# Fitting a nanobody to the helices and loops of a MerR-type protein

A tryptophan follows a pair of arginines on one helix of our target, setting a broad aromatic ring beside positive charge. The target is an HTH merR-type domain-containing protein from Cyanophyceae, and the binder is a nanobody. All structures and binding effects here are computed predictions, not measurements.

Target sequence: MHAGSHSQINNHRLDAIRQLPLEPMEYCRRWVIPQPGKNYRKVCINALAEVTGISPKTIKDWGTNFHRRPKYVTRMLRQADLINQFKQLVVNGIITLPPDFPCE

Starting nanobody: DVQLVESGGGLVQAGGSLRLSCAASGFTISDDITYWGRQAPGKGREWVSGIFGDIPLTYYADSVKGRFTISRDNAKNTLYLQMNNLKPEDTALYYCARLTYFPGKDPYWGQGTQVTVSS

A model of the two together, with the target as the first chain:
């Protein structure tokens, strides 16, 4: 199957890519929409807490640009980022979900 | 302001090759997902091939796999589509697009470059 060899190479790279770190500040730049009347840093802390399960108090301690985060957090954020990027492809009709895929 | 300017289209015989270019300005091409789409006469737009911003991942529509190759030159801020073994059904207006990460925003599109494949 011609598509199989291209898919196997891309799948191997996808497995390796999920381990690439993503810094919290870059995750926020991509996925945290500034809200009128709200402090952007506070919105970012809440978004990071939601995606990581780590308390906002702990996240505040990572510094102004969140550079003191634990190393494993950057892998968590990379995985969330990949999911969010694929969702953009679905929303824009580039990737189609299977008909029986849970959507709710 | 974001601009995407496609070039490299033309008339080519079936089996031939073309390389399309998309010069981007107003954003860094490696920061966002970018892709090539096409629109044949009387049809809606369809995606062709895309490349992720900061991860080494590309994707292709089934109809072009093995014949088309997407790439980019970050120094020139330019996206490319190498099209080989062209077929008459590849005839279309080809355009590049930039996806933003924010949900609900429409892609930015270029004006397109015409590719016509004669039999």
């Amino acid at each position: 199957m011609h598509a199989g060899s291209h898919s196997q190479i891309n799948n191997h790279r996808l497995d390796a890519i999920r381990q690439l770190p993503l810094e919290p500040m870059e995750y926020c730049r991509r996925w945290v929409i500034p809200q009128p009347g709200k402090n952007y840093r506070k919105v970012c802390i809440n978004a990071l807490a939601e995606v990581t399960g780590i308390s906002p108090k702990t996240i505040k301690d990572w510094g102004t640009n969140f550079h003191r985060r634990p190393k494993y957090v950057t892998r968590m954020l990379r995985q969330a980022d990949l999911i969010n990027q694929f969702k953009q492809l679905v929303v824009n009709g580039i990737i189609t979900l299977p008909p029986d895929f849970p959507c709710e | 302001d974001v601009q995407l300017v496609e070039s490299g289209g033309g008339l080519v015989q079936a089996g031939g090759s073309l390389r399309l270019s998309c010069a981007a300005s107003g954003f860094t091409i490696s920061d966002d997902i970018t892709y090539w789409g096409r629109q044949a006469p009387g049809k809606g737009r369809e995606w062709v091939s895309g490349i992720f911003g900061d991860i080494p991942l590309t994707y292709y529509a089934d109809s072009v796999k093995g014949r088309f190759t997407i790439s980019r030159d970050n120094a020139k801020n330019t996206l490319y589509l190498q099209m080989n073994n062209l077929k008459p059904e590849d005839t279309a207006l080809y355009y590049c697009a930039r996806l933003t990460y924010f949900p609900g925003k429409d892609p930015y599109w270029g004006q397109g470059t015409q590719v016509t494949v004669s039999s």

Numbering runs sequentially along each chain, with no antibody scheme. Every swap is in the nanobody, and each variant is compared with the current lead, initially the starting design.

## CDR3 and CDR2 against the target's helices

In this binder, tryptophan in place of Tyr101 is predicted to reduce binding. The CDR3 tyrosine rests against the target's Arg30, Trp31 and Gln85, while the variant has no reliable bound position. The larger double ring may fit that space poorly.

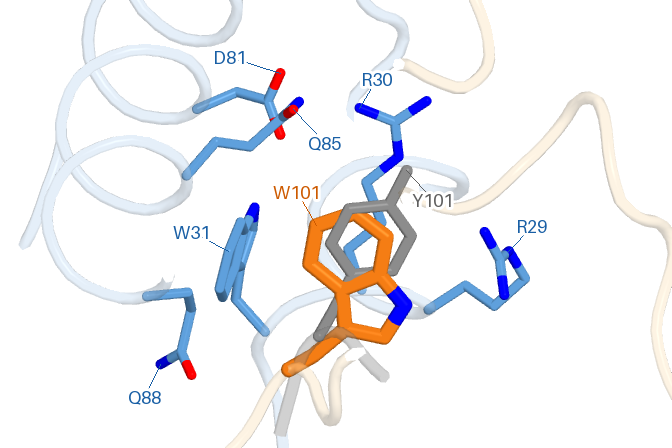
Tryptophan (orange) in place of Tyr101 (gray), with target residues including Arg30, Trp31 and Gln85 in blue. Dashes in these pictures mark polar contacts in a single prediction; some don't hold up in repeat predictions, and the text doesn't count them.

With serine in place of Ile55, engagement with the target is expected to fade. This CDR2 isoleucine lies against the target's Ile17 and Leu82. The variant's placement is uncertain, but a small polar side chain is probably a poor partner for those greasy residues.

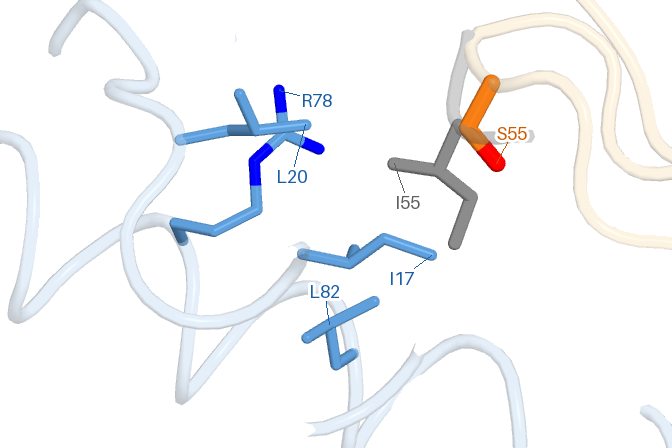
Serine in place of Ile55, laid onto the earlier pose near target Ile17 and Leu82.

Predicted affinity is compromised for a variant combining leucine in place of Ile55, aspartate in place of Pro56 and phenylalanine in place of Tyr101. The original CDR2 pair shares the target's Ile17, and the tyrosine meets its Trp31 patch. With three swaps and no dependable model of the complex, none can take the blame alone.

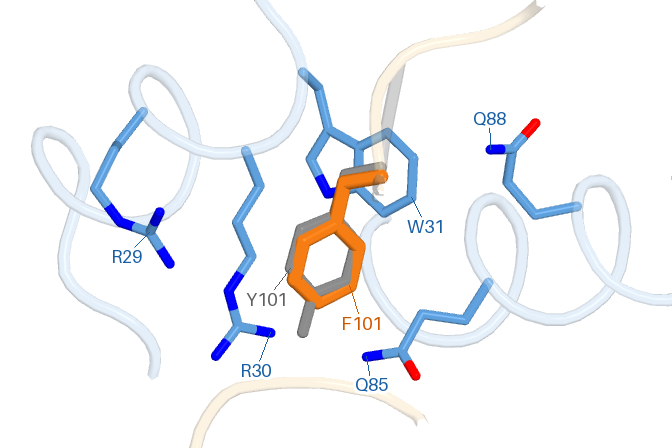
Phenylalanine in place of Tyr101, beside target Arg30, Trp31 and Gln85.

What alanine in place of Asp54 does to modelled binding is weaken it. The CDR2 aspartate forms salt bridges with the target's Arg30 and Arg78, which presumably outweigh repulsion from nearby target Asp81. Alanine has no charge to offer, and the variant finds no convincing fit.

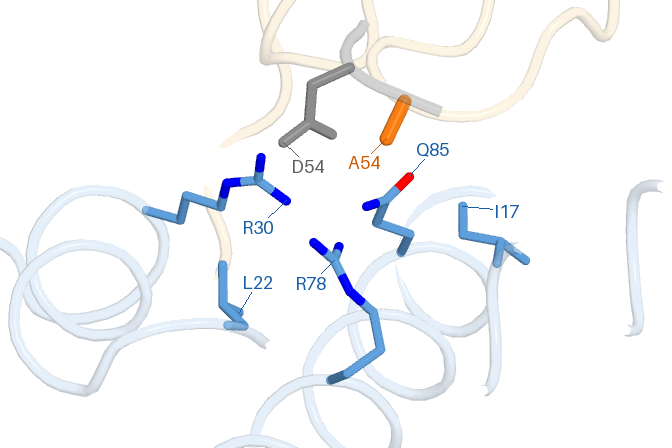
Alanine in place of Asp54, with target Arg30 and Arg78.

Glycine in place of Phe52 reduces predicted binding. The CDR2 ring covers the target's Gln85 and Phe86, and without it the nanobody cannot be placed with confidence. Glycine likely leaves a gap and may also loosen the loop.

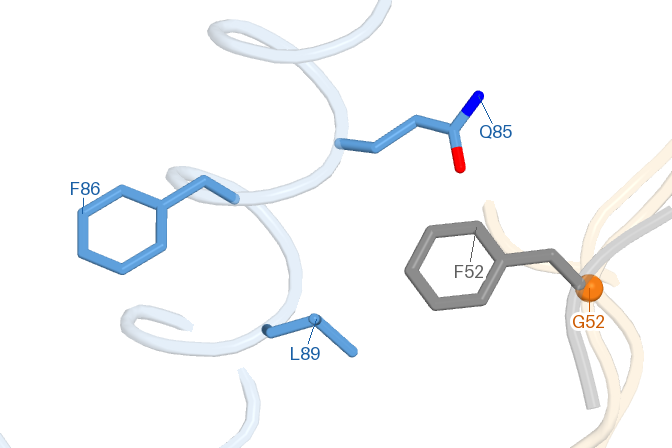
Glycine in place of Phe52, facing target Gln85, Phe86 and Leu89.

With glycine in place of Phe102, engagement is expected to intensify. The CDR3 phenylalanine leans on the target's Ile33, whereas glycine makes a backbone hydrogen bond to target Gln88. The binder's Pro103 now meets target Trp31 and Ile33, and its Pro107 reaches target Asn92.

Shedding the ring seems to let CDR3 settle differently, at the cost of contacts from binder Ile33 to target Gln85 and from binder Ile55 to target Leu82. This variant becomes the current lead.

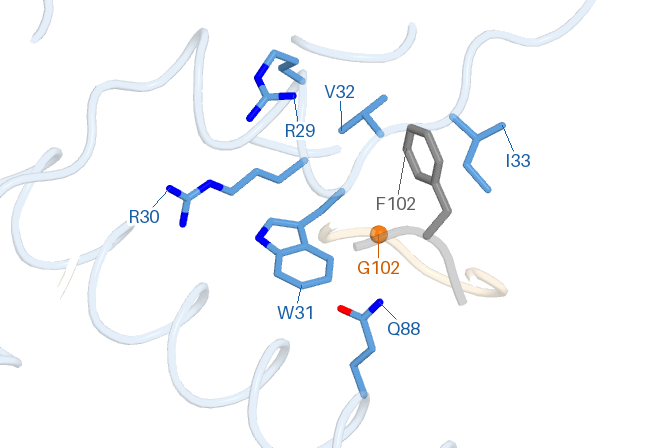
Glycine in place of Phe102, near target Trp31, Ile33 and Gln88.

## Around the target's arginines and Asn92

For aspartate in place of Pro56, computed affinity is compromised. In the current lead, the proline's backbone accepts a hydrogen bond from the target's Arg13, which aspartate only grazes. Proline's rigid shape may be worth more here than an opposite charge near the arginine.

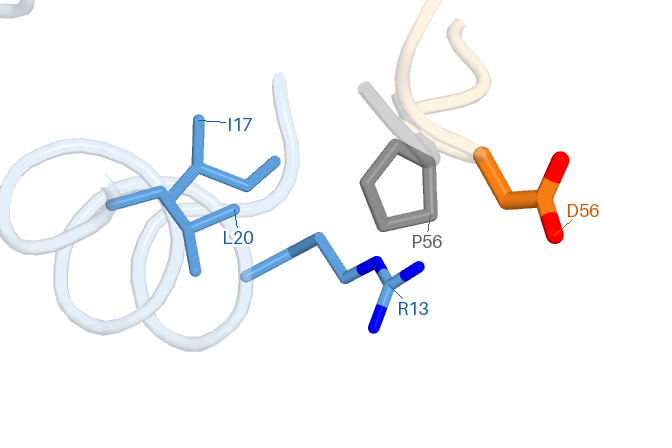
Aspartate in place of Pro56, by target Arg13 and Ile17.

The predicted effect of asparagine in place of Asp54 is to weaken binding sharply. Asparagine has nearly the same shape but cannot make the salt bridges to target Arg30 and Arg78, and no trustworthy bound arrangement emerges. Together with the alanine variant, this points to the negative charge as the feature that matters.

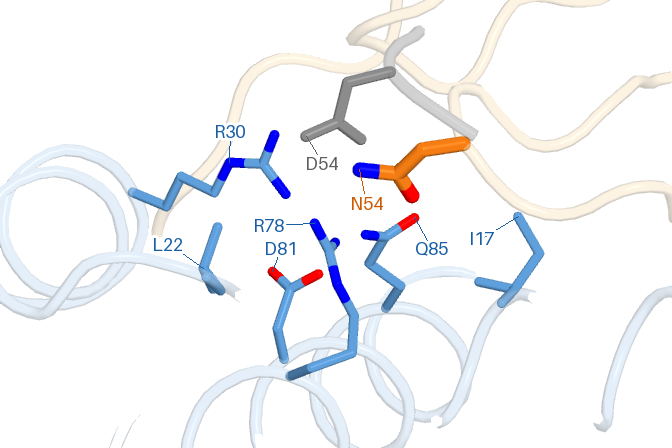
Asparagine in place of Asp54, among target Arg30, Arg78 and Asp81.

In this binder, glutamate in place of Pro107 greatly reduces modelled binding. The proline sits against the target's Asn92, while the variant's position is unresolved. That contact hardly explains so large a drop, so proline may also help hold CDR3 in shape.

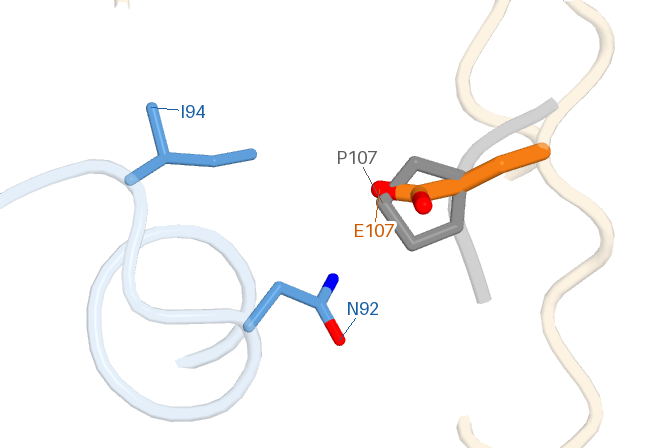
Glutamate in place of Pro107, near target Asn92 and Ile94.

## The target's hydrophobic loop at Ile94

With phenylalanine in place of Tyr59, predicted engagement intensifies. In the current lead, this CDR2 tyrosine only brushes the target's Leu89, but phenylalanine nestles against Leu89, Ile94 and Ile95. The binder's framework Trp47 also gains target Ile95, and its Phe52 gains target Phe86. Removing the hydroxyl plausibly lets the ring sit closer to a nonpolar surface. The swap joins Gly102 in the current lead.

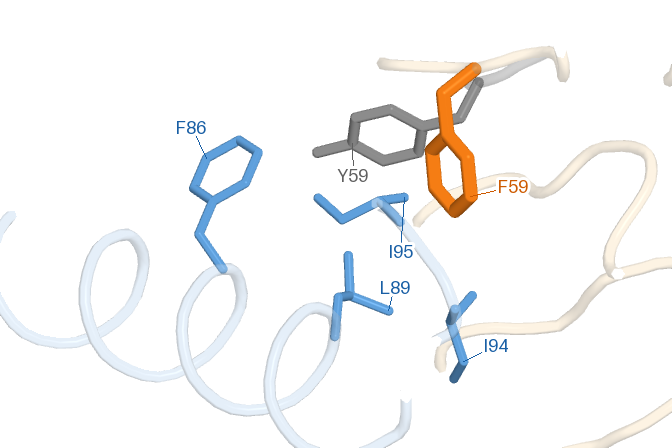
Phenylalanine in place of Tyr59, with target Leu89, Ile94 and Ile95.

## CDR3 beside the target's Gln88

Predicted affinity for leucine in place of Gly102 is compromised. Leucine touches the target's Trp31 and Ile33 but gives up the backbone hydrogen bond to Gln88. Elsewhere, binder Asp32 gains a salt bridge to target Arg29, binder Asp31 nears the like-charged target Glu26, and contact with target Ile95 disappears. As with phenylalanine, bulk here seems to keep the backbone from its partner.

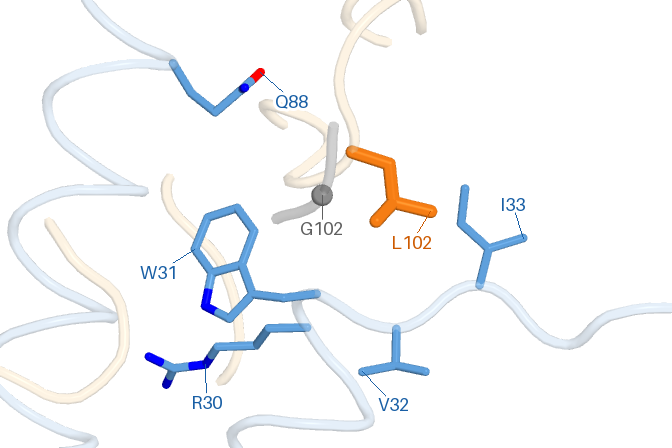
Leucine in place of Gly102, beside target Trp31, Ile33 and Gln88.

What glutamate in place of Lys105 does to computed binding is weaken it. Lysine skims the target's Gln88 and Asn92, and glutamate skims only Asn92, so local contacts explain little. The cost may be indirect: binder Pro103 loses target Trp31, and binder Trp47 and Phe59 lose target Ile95.

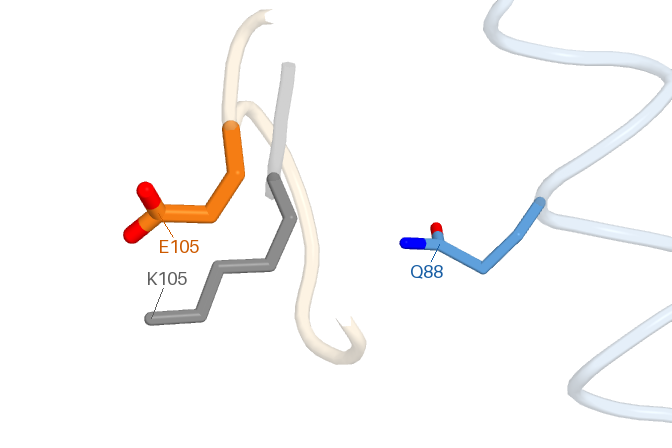
Glutamate in place of Lys105, near target Gln88.

## CDR2 across the target's Ile17 and Phe86

Glycine in place of Leu57 is predicted to reduce binding. Leucine spans the target's Ile17 and Phe86, while glycine holds no lasting contact. Binder Phe52 also loses target Gln85, and binder Phe59 loses target Leu89, suggesting that the leucine helps seat its neighbours.

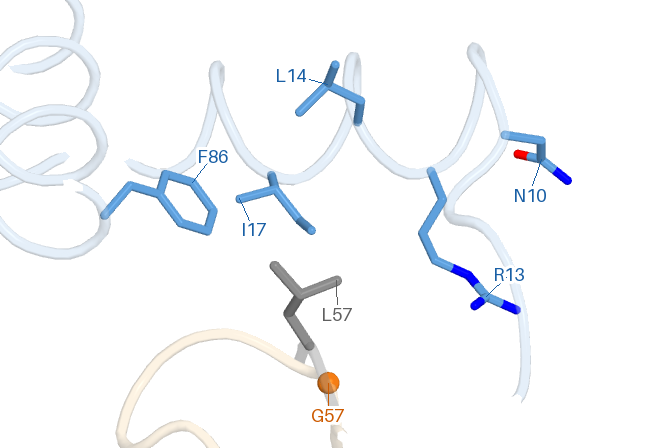
Glycine in place of Leu57, with target Leu14, Ile17 and Phe86.

With methionine in place of Phe52, modelled engagement fades. The ring reaches the target's Gln85, Phe86 and Leu89, but methionine keeps only Gln85. Taken with the glycine variant, this suggests that the site prefers a broad, flat side chain, which a flexible hydrophobic one cannot imitate.

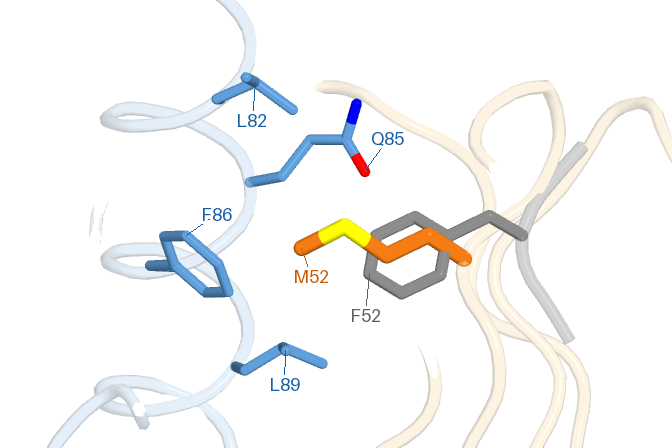
Methionine in place of Phe52, facing target Gln85, Phe86 and Leu89.

Expected affinity is severely compromised with threonine in place of Ile55, arginine in place of Pro56 and methionine in place of Phe59. Threonine keeps the target's Ile17 and adds Arg78. Arginine, however, drops proline's contacts with target Arg13 and Ile17, and methionine lets go of target Leu89, Ile94 and Ile95. Binder Trp47 also loses its hydrogen bond to the backbone of target Ile94. The losses probably add up, though no swap is isolated.

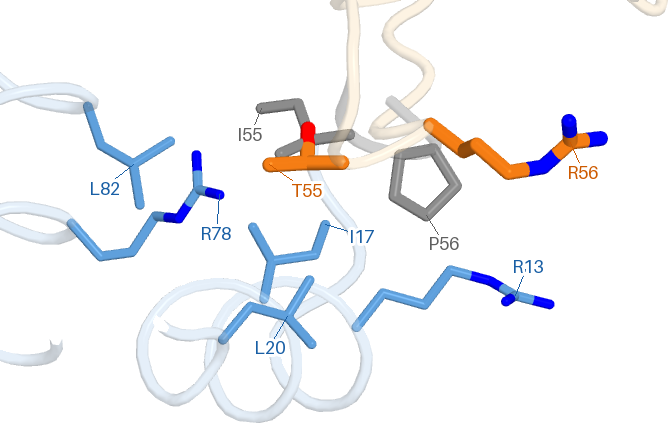
Threonine in place of Ile55 and arginine in place of Pro56, near target Arg13, Ile17 and Arg78.

## CDR1 and CDR3 along the target's Gln85 helix

Together, asparagine in place of Ile33, valine in place of Thr100 and lysine in place of Asp106 are predicted to strengthen binding greatly. In CDR1, isoleucine's contact with target Leu89 gives way to asparagine's hydrogen bond with target Gln85, while binder Tyr35 takes up Leu89. In CDR3, valine keeps the backbone hydrogen bond to target Gln88, and lysine, like aspartate, hardly reaches target Asn92.

The new hydrogen bond is an appealing explanation, but the swaps cannot be separated, and the contacts do not fully account for the gain. Binder Trp47 even loses its hydrogen bond to target Ile94 and its contact with Ile95, and binder Phe59 leaves target Leu89. All three swaps pass into the current lead.

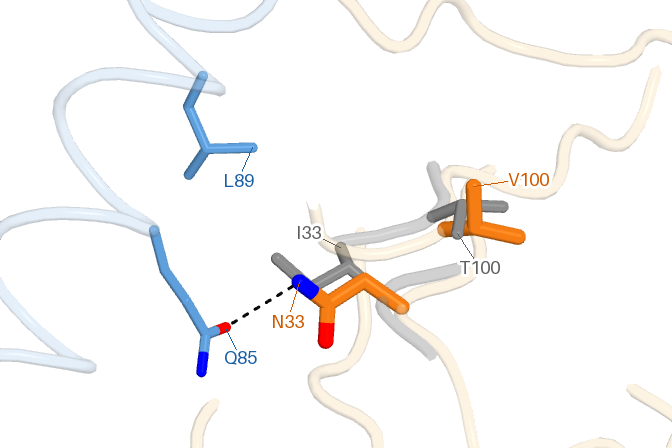
Asparagine in place of Ile33 and valine in place of Thr100, with target Gln85 and Leu89.

In this binder, aspartate in place of Leu99 steeply reduces predicted binding. The CDR3 leucine presses against the target's Gln88, whereas aspartate makes only glancing contact with Gln88, Leu89, Asn92 and Ile94. A charge in this partly greasy spot probably sheds water without finding a positive partner. A new hydrogen bond from binder Trp47 to the backbone of target Gly93 does not make up the difference.

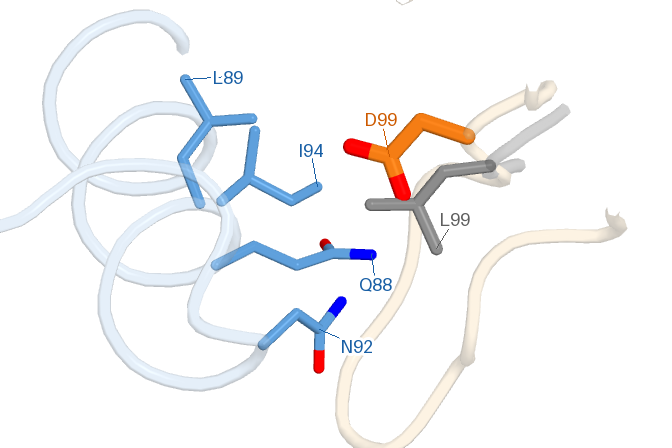
Aspartate in place of Leu99, among target Gln88, Leu89, Asn92 and Ile94.

## The whole interface

The best design overall carries Asn33, Phe59, Val100, Gly102 and Lys106, and is predicted to bind far better than the start.

Final nanobody: DVQLVESGGGLVQAGGSLRLSCAASGFTISDDNTYWGRQAPGKGREWVSGIFGDIPLTFYADSVKGRFTISRDNAKNTLYLQMNNLKPEDTALYYCARLVYGPGKKPYWGQGTQVTVSS

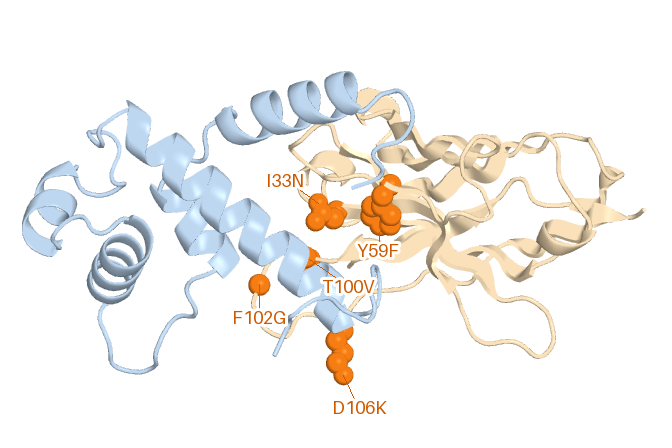
The final complex, with the target pale blue, the binder pale orange and side chains that differ from the start as orange spheres.

The predictions favor a largely hydrophobic CDR2 with a negative charge at Asp54, paired with target Arg30 and Arg78. The binder's Ile55, Pro56 and Leu57 gather around target Ile17, and its aromatic Phe52 covers target Gln85, Phe86 and Leu89. The rings of binder Tyr35, Trp47 and Phe59 meet target Ile94.

In CDR3, they favor Tyr101 and Pro103 against target Trp31, nonpolar Leu99 against target Gln88, and proline at 107. The binder's backbone at 100 and 102 also bonds to Gln88, with glycine preferred at 102. Polar Asn33 in CDR1 is supported only in company with Val100 and Lys106.

The modelled results argue against neutralizing binder position 54, trimming the hydrophobic side chains at 52, 55 or 57, adding bulk at 101 or 102, and placing acidic residues at 56, 99, 105 or 107.